# Mutating a minibinder against an Alteromonadales toxin

Target, a toxin from Alteromonadales (possibly a single domain): MAKYRLSTAADQDFEQLFGYGIDNFGLAQAKSYVDGLIIQFQSIAENPLHYQAVDHIRKGYRRSVYGKHAIYYLVSSDCVDVMRILRAENLKAAFE

Starting binder, 63 residues: MNKSKYDLYLLIAKPDPNGYLGNLKWVPFPKDITKKEFEKLVKKLKKEGYKPITEDKIKKLIN

Structure prediction before any mutation:
């Protein structure tokens, strides 16, 4: 059965984005965003090769975008490991 | 009944042996919980093998 797990770094990223949401938008909106993010983690686990490979960033990594965040993950034999959850882009990435 | 409007929520997960977190789920609790009651809830969840996520941030929402 396909599963996902958050690395220690992704947990820290997750805590930062959720805390930011609480501070700026309140718990209800932050929870709603996080609910969608968790659904995206499950979608990644169910179709781990669906999203773009980004070996140029880090060998073996793939990237899926949810809302304002890029989810960087690795595919293991029986799960996906979410390695980072970072604010999705800036204008410079579009040209390089 | 629709309780989400009046409740607070703590996100919890279960760590694997390497500390990676799975089984993310919400634990609702009343918004009028005391800080001591919240600490007791968290202690119980940790005893059951869960790691609370954003515990400090949620605790600040309790008066």
């Amino acid at each position: 059965m396909a599963k996902y797990r958050l690395s220690t770094a992704a947990d820290q990223d997750f805590e930062q984005l959720f805390g930011y949401g609480i501070d700026n938008f309140g718990l209800a909106q932050a929870k709603s965003y996080v609910d969608g993010l968790i659904i995206q983690f499950q979608s990644i686990a169910e179709n781990p090769l669906h999203y773009q490979a980004v070996d140029h960033i880090r060998k073996g990594y793939r990237r899926s975008v949810y809302g304002k965040h890029a989810i960087y993950y690795l595919v293991s034999s029986d799960c996906v490991d979410v390695m980072r959850i970072l604010r999705a882009e800036n204008l410079k990435a579009a040209f390089e | 009944m629709n309780k989400s409007k009046y409740d607070l929520y703590l996100l919890i997960a279960k760590p694997d042996p390497n500390g990676y977190l799975g089984n993310l789920k919400w634990v609702p609790f009343p918004k009028d919980i005391t800080k001591k009651e919240f600490e007791k809830l968290v202690k119980k969840l940790k005893k059951e093998g869960y790691k609370p996520i954003t515990e400090d941030k949620i605790k600040k929402l309790i008066n």

The target site combines a strand bearing Arg5 and Leu6 with a helical face, where hydrophobic Phe14, Phe18, Ile22, Leu27 and Ile38 lie beside acidic Asp11, Glu15 and Asp23. All structures and binding effects here are computed and await experimental testing. Each round mutates the template, the best binder so far, and is judged against it.

## Round 1: Asp16Arg + Ile58Leu

Binder Asp16 forms a salt bridge with target Arg5, while Ile58 grazes target Phe18, Ile22 and Leu27. With Asp16Arg + Ile58Leu, predicted binding drops sharply. The complex cannot be modelled reliably, but arginine facing Arg5 plausibly turns attraction into repulsion.

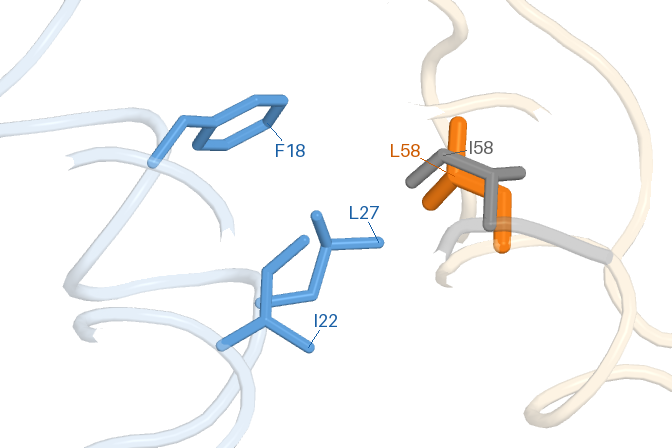
Ile58Leu near target Phe18, Ile22 and Leu27, with the old side chain gray, the new one orange and target residues blue. In every panel, a dashed line is a polar contact in that particular model; some don't hold up in repeat predictions, and the text doesn't count them.

## Round 2: Leu21Pro + Ile53Leu

Binder Leu21 hydrogen-bonds backbone to backbone with target Leu6 and contacts Asp11; Ile53 rests on target Phe14 and Glu15. This variant's modelled engagement fades markedly. Both new residues only skim the target, and the backbone bond disappears. Proline lacks an amide hydrogen and suits strands poorly, which may explain much of the loss.

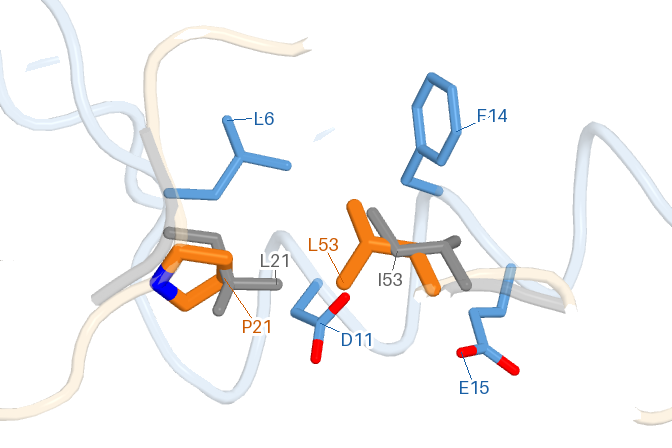
Leu21Pro + Ile53Leu with target Leu6, Asp11, Phe14 and Glu15.

## Round 3: Tyr9Phe + Tyr20Ala

Binder Tyr9 lies against target Lys31, and Tyr20 spans target Arg5, Leu6, Ser7 and Asp81. The pair makes for a worse predicted binder. Phe9 keeps its contact, but Ala20 reaches only Arg5, and the Asp16 salt bridge is lost. A methyl group probably covers too little of this surface.

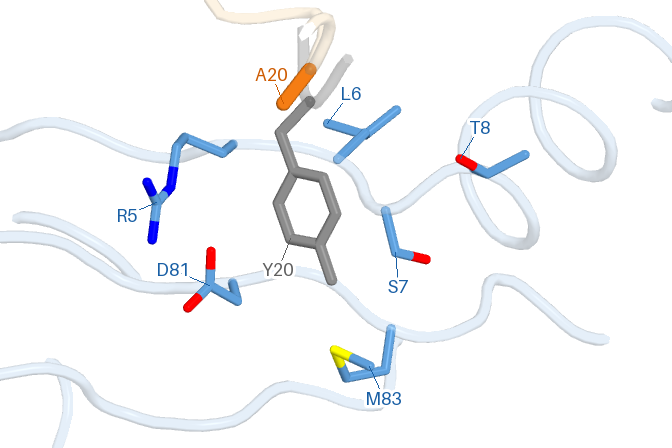
Tyr20Ala with target Arg5, Leu6, Ser7 and Asp81.

## Round 4: Gly19Ala + Leu61Phe

Binder Gly19 brushes target Leu6 and Thr8, while Leu61 meets target Ile22 and Leu27. The mutations confer greatly diminished predicted binding. No dependable arrangement emerges; both add bulk, so crowding at either position is possible.

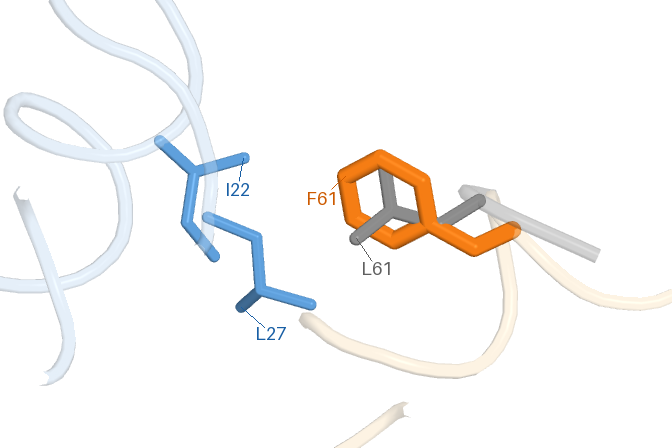
Leu61Phe beside target Ile22 and Leu27.

## Round 5: Leu41Ile + Lys60Arg

Binder Leu41 and Lys60 sit in helices, neither in stable contact with the target. The variant's predicted affinity is higher, and it becomes the template. The new residues also stay clear of the target, and binder Leu8 loosens from target Leu27, so the contacts do not explain the gain.

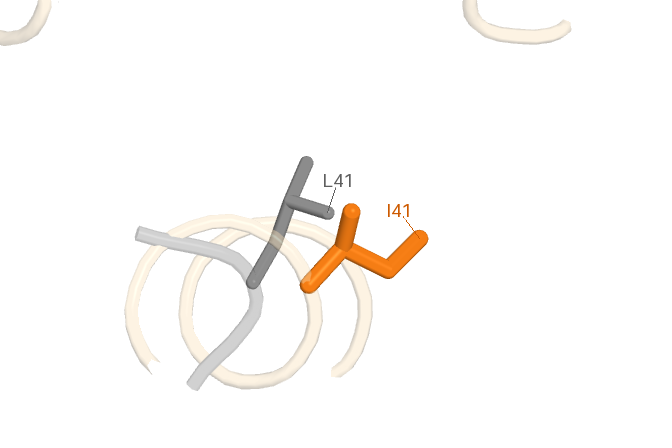
Leu41Ile, with no target residue close enough to draw.

## Round 6: Tyr9Ile + Asn18Gln

Binder Tyr9 contacts target Lys31, and loop residue Asn18 lightly touches target Thr8. Computed binding falls steeply. Ile9 reaches target Leu27 and Lys31, and Gln18 hydrogen-bonds to Arg5. However, binder Lys51 loses its salt bridge to Glu15 and Ile58 leaves Leu27, suggesting that the new contacts disturb the wider fit.

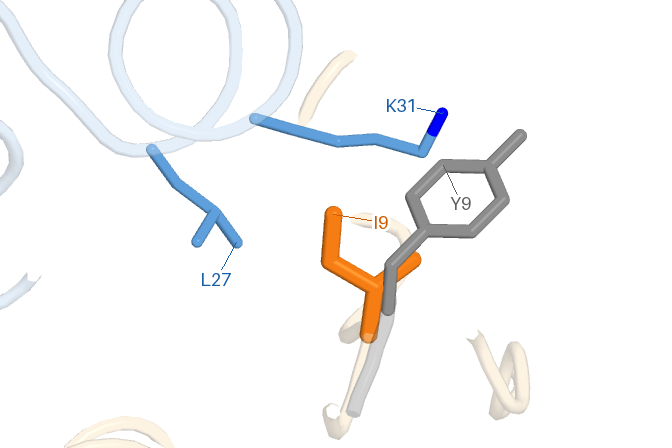
Tyr9Ile with target Leu27 and Lys31.

## Round 7: Lys51Ser + Lys57Asn

Binder Lys51 pairs with target Asp11 and Glu15; Lys57 runs past target Gly19 and Ile22 to pair with Asp23. Engagement is predicted to weaken. Ser51 has no lasting contact, while Asn57 bonds to the Glu15 backbone and touches Phe18 and Ile22. Short, neutral side chains apparently cannot replace salt bridges along this acidic helix.

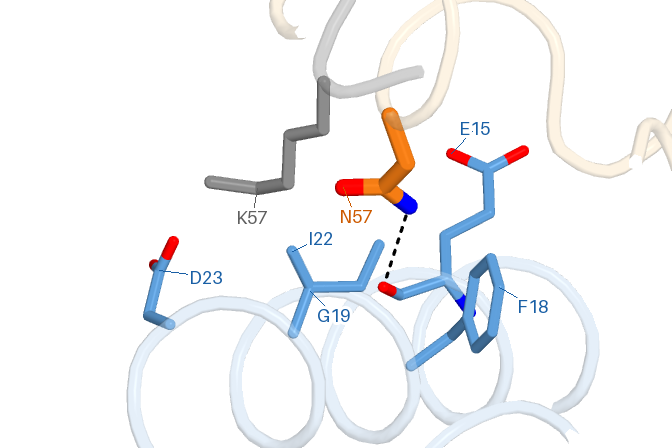
Lys57Asn with target Glu15, Phe18, Ile22 and Asp23.

## Round 8: Leu21Arg + Leu61Lys

Binder Leu21 holds the backbone bond to target Leu6, and Leu61 sits on target Leu27. The result is a far worse binder in the model. Arg21 gains a salt bridge with Asp11, but its backbone now bonds to target Tyr4; Lys61 shifts to Ile22. Binder Asp16 and Tyr20 lose contacts too, suggesting that the strand pairing has slipped.

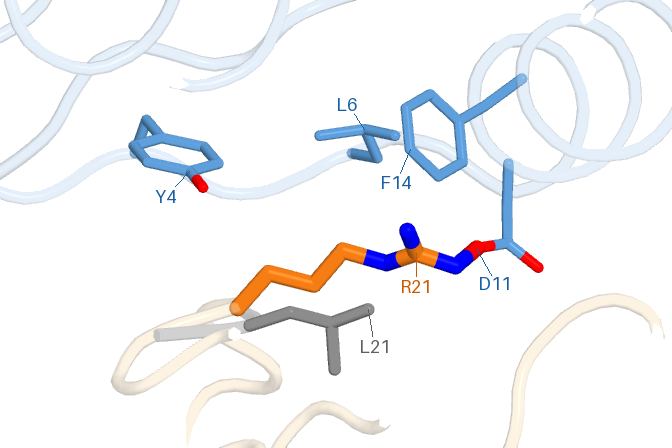
Leu21Arg with target Tyr4, Leu6 and Asp11, the old binder overlaid on the new pose.

## Round 9: Tyr9Phe + Leu21Ile

Binder Tyr9 contacts target Lys31, while Leu21 engages target Leu6 and Asp11. These conservative mutations confer reduced predicted binding. Phe9 and Ile21 preserve the contacts, including the backbone bond, and Ile21 adds packing against Leu6. The contacts leave the decline unexplained.

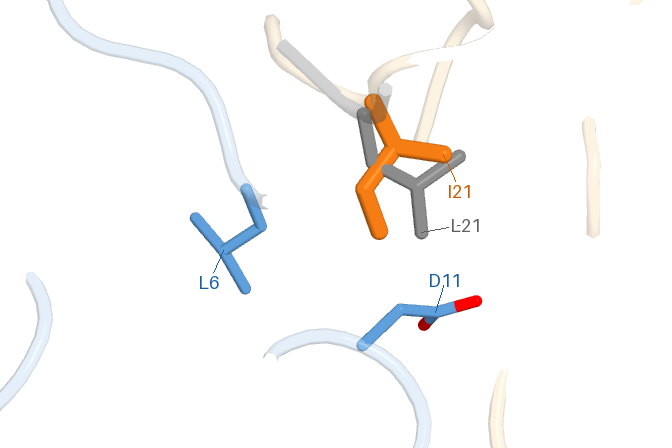
Leu21Ile with target Leu6 and Asp11.

## Round 10: Tyr9Phe + Ile58Ser

Binder Tyr9 leans on target Lys31, and Ile58 on target Leu27. Modelled affinity is much lower. Phe9 again keeps its partner, but Ser58 disengages, and the Lys51–Glu15 and Lys57–Asp23 salt bridges between binder and target break. Ile58 may help seat its helix, a job a small polar residue does poorly.

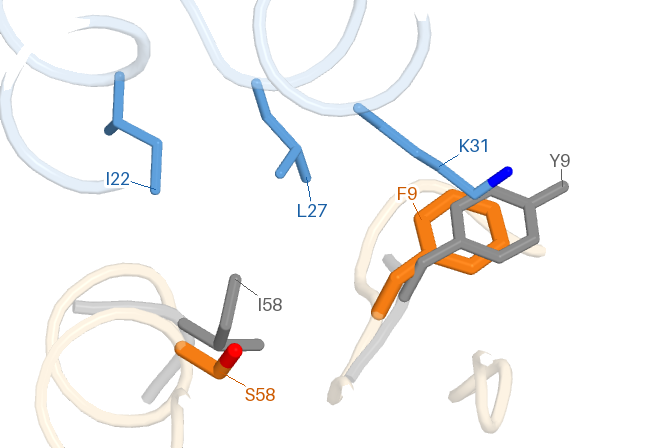
Tyr9Phe + Ile58Ser with target Ile22, Leu27 and Lys31.

## Round 11: Leu8Tyr + Ile53Gln

Binder Leu8 grazes target Leu27, and Ile53 covers target Phe14 and Glu15. Predicted binding goes down. Tyr8 remains peripheral, while Gln53 keeps Glu15 and hydrogen-bonds to Asp11 but abandons Phe14. An exposed hydrogen bond, competing with water, may be worth less than the hydrophobic contact it replaces.

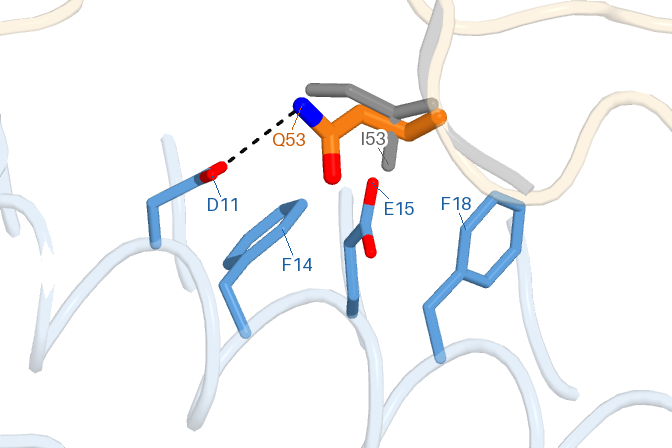
Ile53Gln with target Asp11, Phe14 and Glu15.

## Round 12: Thr54Gly + Lys57Val

Binder Thr54 contacts target Phe18, and Lys57 touches target Gly19, Ile22 and Asp23. The variant's computed engagement declines. Gly54 makes a backbone hydrogen bond to Glu15 but leaves Phe18; Val57 retains only Gly19 and Ile22. Binder Arg60 takes over the Asp23 salt bridge, apparently without fully compensating for the smaller side chains.

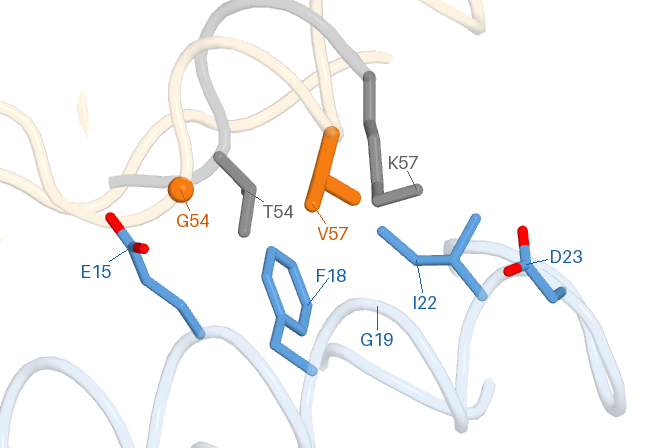
Thr54Gly + Lys57Val with target Glu15, Phe18, Ile22 and Asp23.

## Round 13: Ile58Lys + Leu61Met

Binder Ile58 and Leu61 both rest against target Leu27. The pair makes for a much poorer predicted binder, whose placement on the target is uncertain. Forcing a charged lysine into this hydrophobic patch is the likelier cause, though methionine is not tested separately.

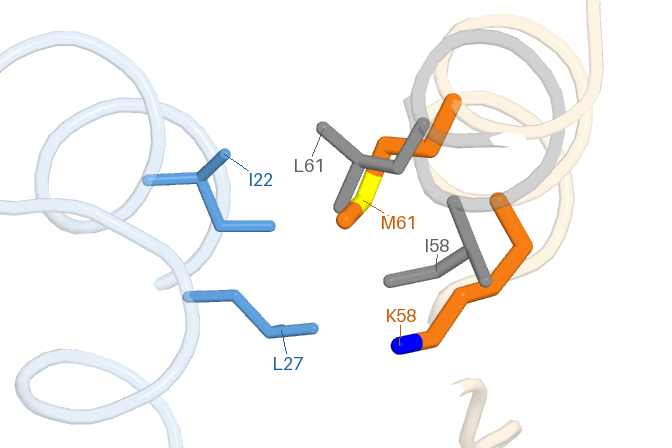
Ile58Lys + Leu61Met near target Ile22 and Leu27.

## Round 14: Asp7Asn + Tyr20Lys

Binder Asp7 skims target Leu27, while Tyr20 covers target Arg5, Leu6, Ser7 and Asp81. The mutations confer weaker modelled binding. Asn7 stays marginal; Lys20 keeps Arg5 and forms a salt bridge with Asp81 but loses Leu6 and Ser7. The ring's broad coverage seems more useful than one added charge pair.

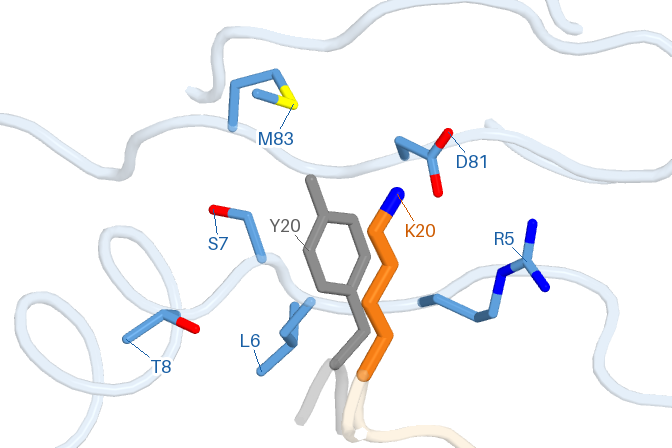
Tyr20Lys with target Arg5, Leu6, Ser7 and Asp81.

## Round 15: Gly19Glu + Leu21Asp

Binder Gly19 lies lightly against target Thr8, and Leu21 engages target Leu6 and Asp11. Predicted affinity is far lower. Glu19 finds no partner, Asp21 only brushes target Tyr4 and Arg5, and both the backbone bond and the Asp16 salt bridge vanish. Added negative charge near target Asp11 may push the strand away.

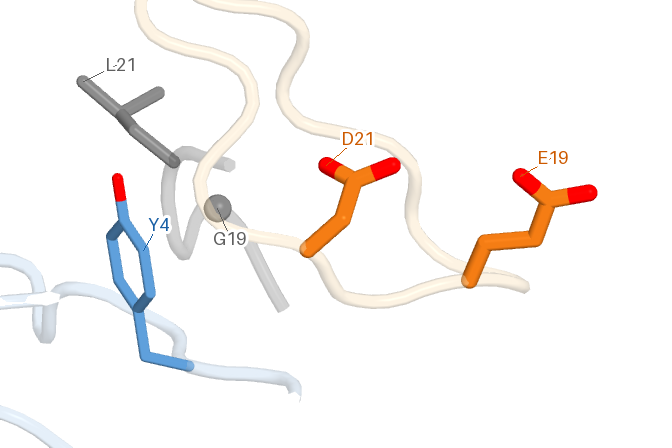
Gly19Glu + Leu21Asp with target Tyr4, the old binder overlaid on the new pose.

## Round 16: Leu8Ile + Thr54Ser

Binder Leu8 makes glancing contact with target Leu27, and Thr54 sits on target Phe18. Computed binding rises, making this variant the template. Ile8 remains peripheral, whereas Ser54 keeps Phe18 and hydrogen-bonds to Glu15 through both backbone and side chain. These bonds plausibly help, although neither mutation is tested alone.

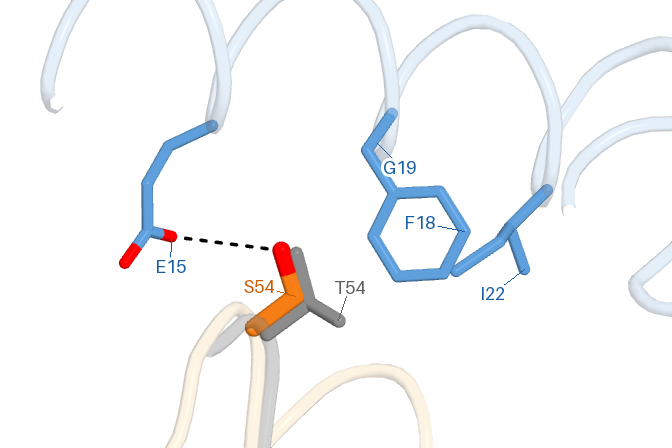
Thr54Ser with target Glu15 and Phe18.

## Round 17: Ile41Leu + Ser54Leu

Binder Ile41 lies away from the target, while Ser54 bonds to target Glu15 and touches Phe18. Predicted engagement strengthens, and the variant becomes the template. The restored Leu41 stays outside the interface. Leu54 gives up the hydrogen bonds and packs against Glu15 and Phe18, while binder Leu24 gains contacts with target Leu6 and Phe14. Hydrophobic coverage may serve this spot even better than hydrogen bonding.

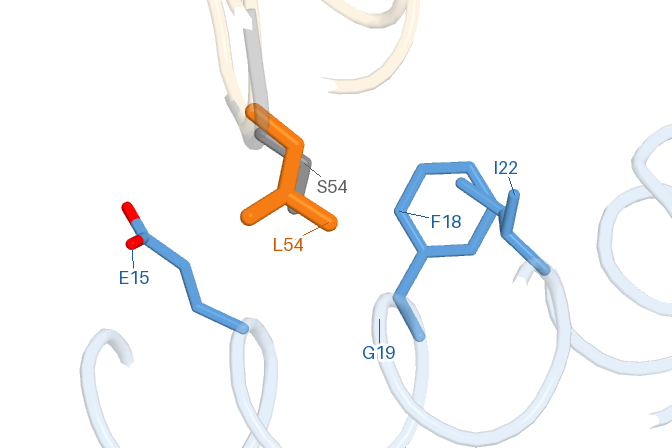
Ser54Leu with target Glu15 and Phe18.

## Round 18: Tyr20Trp + Ile58Leu

Binder Tyr20 spans target Arg5, Leu6, Ser7 and Asp81, and Ile58 contacts target Leu27. The combination makes for a worse modelled binder. Trp20 keeps those partners and adds target Met83, and Leu58 retains Leu27, but binder Leu54 loses Glu15. The altered shapes may slightly unseat the binder despite the ring's wider reach.

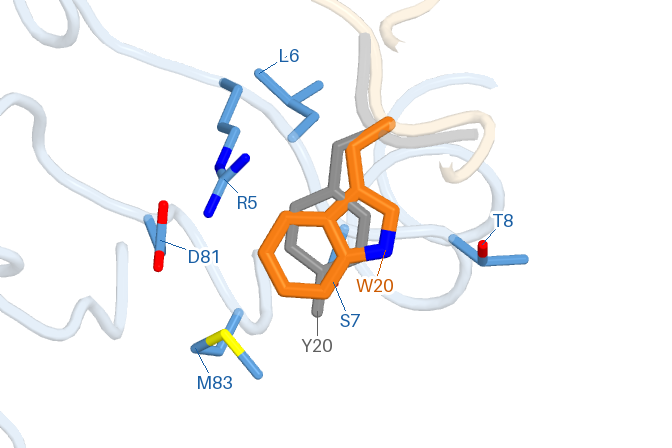
Tyr20Trp with target Arg5, Leu6, Ser7, Asp81 and Met83.

## The resulting design

The best design comes from round 17: MNKSKYDIYLLIAKPDPNGYLGNLKWVPFPKDITKKEFEKLVKKLKKEGYKPILEDKIKRLIN

It carries Leu8Ile + Thr54Leu + Lys60Arg relative to the start. Its predicted binding is far better, and its interface is modelled with confidence.

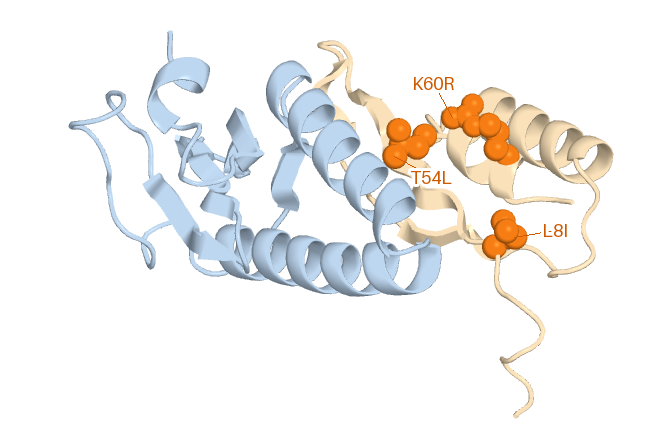
The final complex, with the target pale blue, the binder pale orange and side chains that differ from the start as orange spheres.

## What the target wants

Because mutations come in pairs, single-position preferences are inferences. Along the target strand, the predictions favor binder Asp16 opposite Arg5, tyrosine at 20, and leucine at 21 with its backbone bonded to Leu6. Every variant replacing these residues, or the adjacent Gly19, scores as a weaker predicted binder.

On the helical face, the predictions favor aliphatic binder residues: Ile53 over target Phe14, Leu54 over Phe18, and Ile58 and Leu61 against Leu27. Binder Lys51 and Lys57 supply long, positive side chains for target Asp11, Glu15 and Asp23. Binder Tyr9 is best left against target Lys31. Binder Leu11, Leu24 and Trp26 cover further hydrophobic surface, with Trp26 also bonding to target Asp35, but these three are never varied.

The predictions disfavor proline or charge at binder position 21, polar residues at 58, shortening the two lysines, and gaining a local contact at the expense of the existing strand pairing or packing.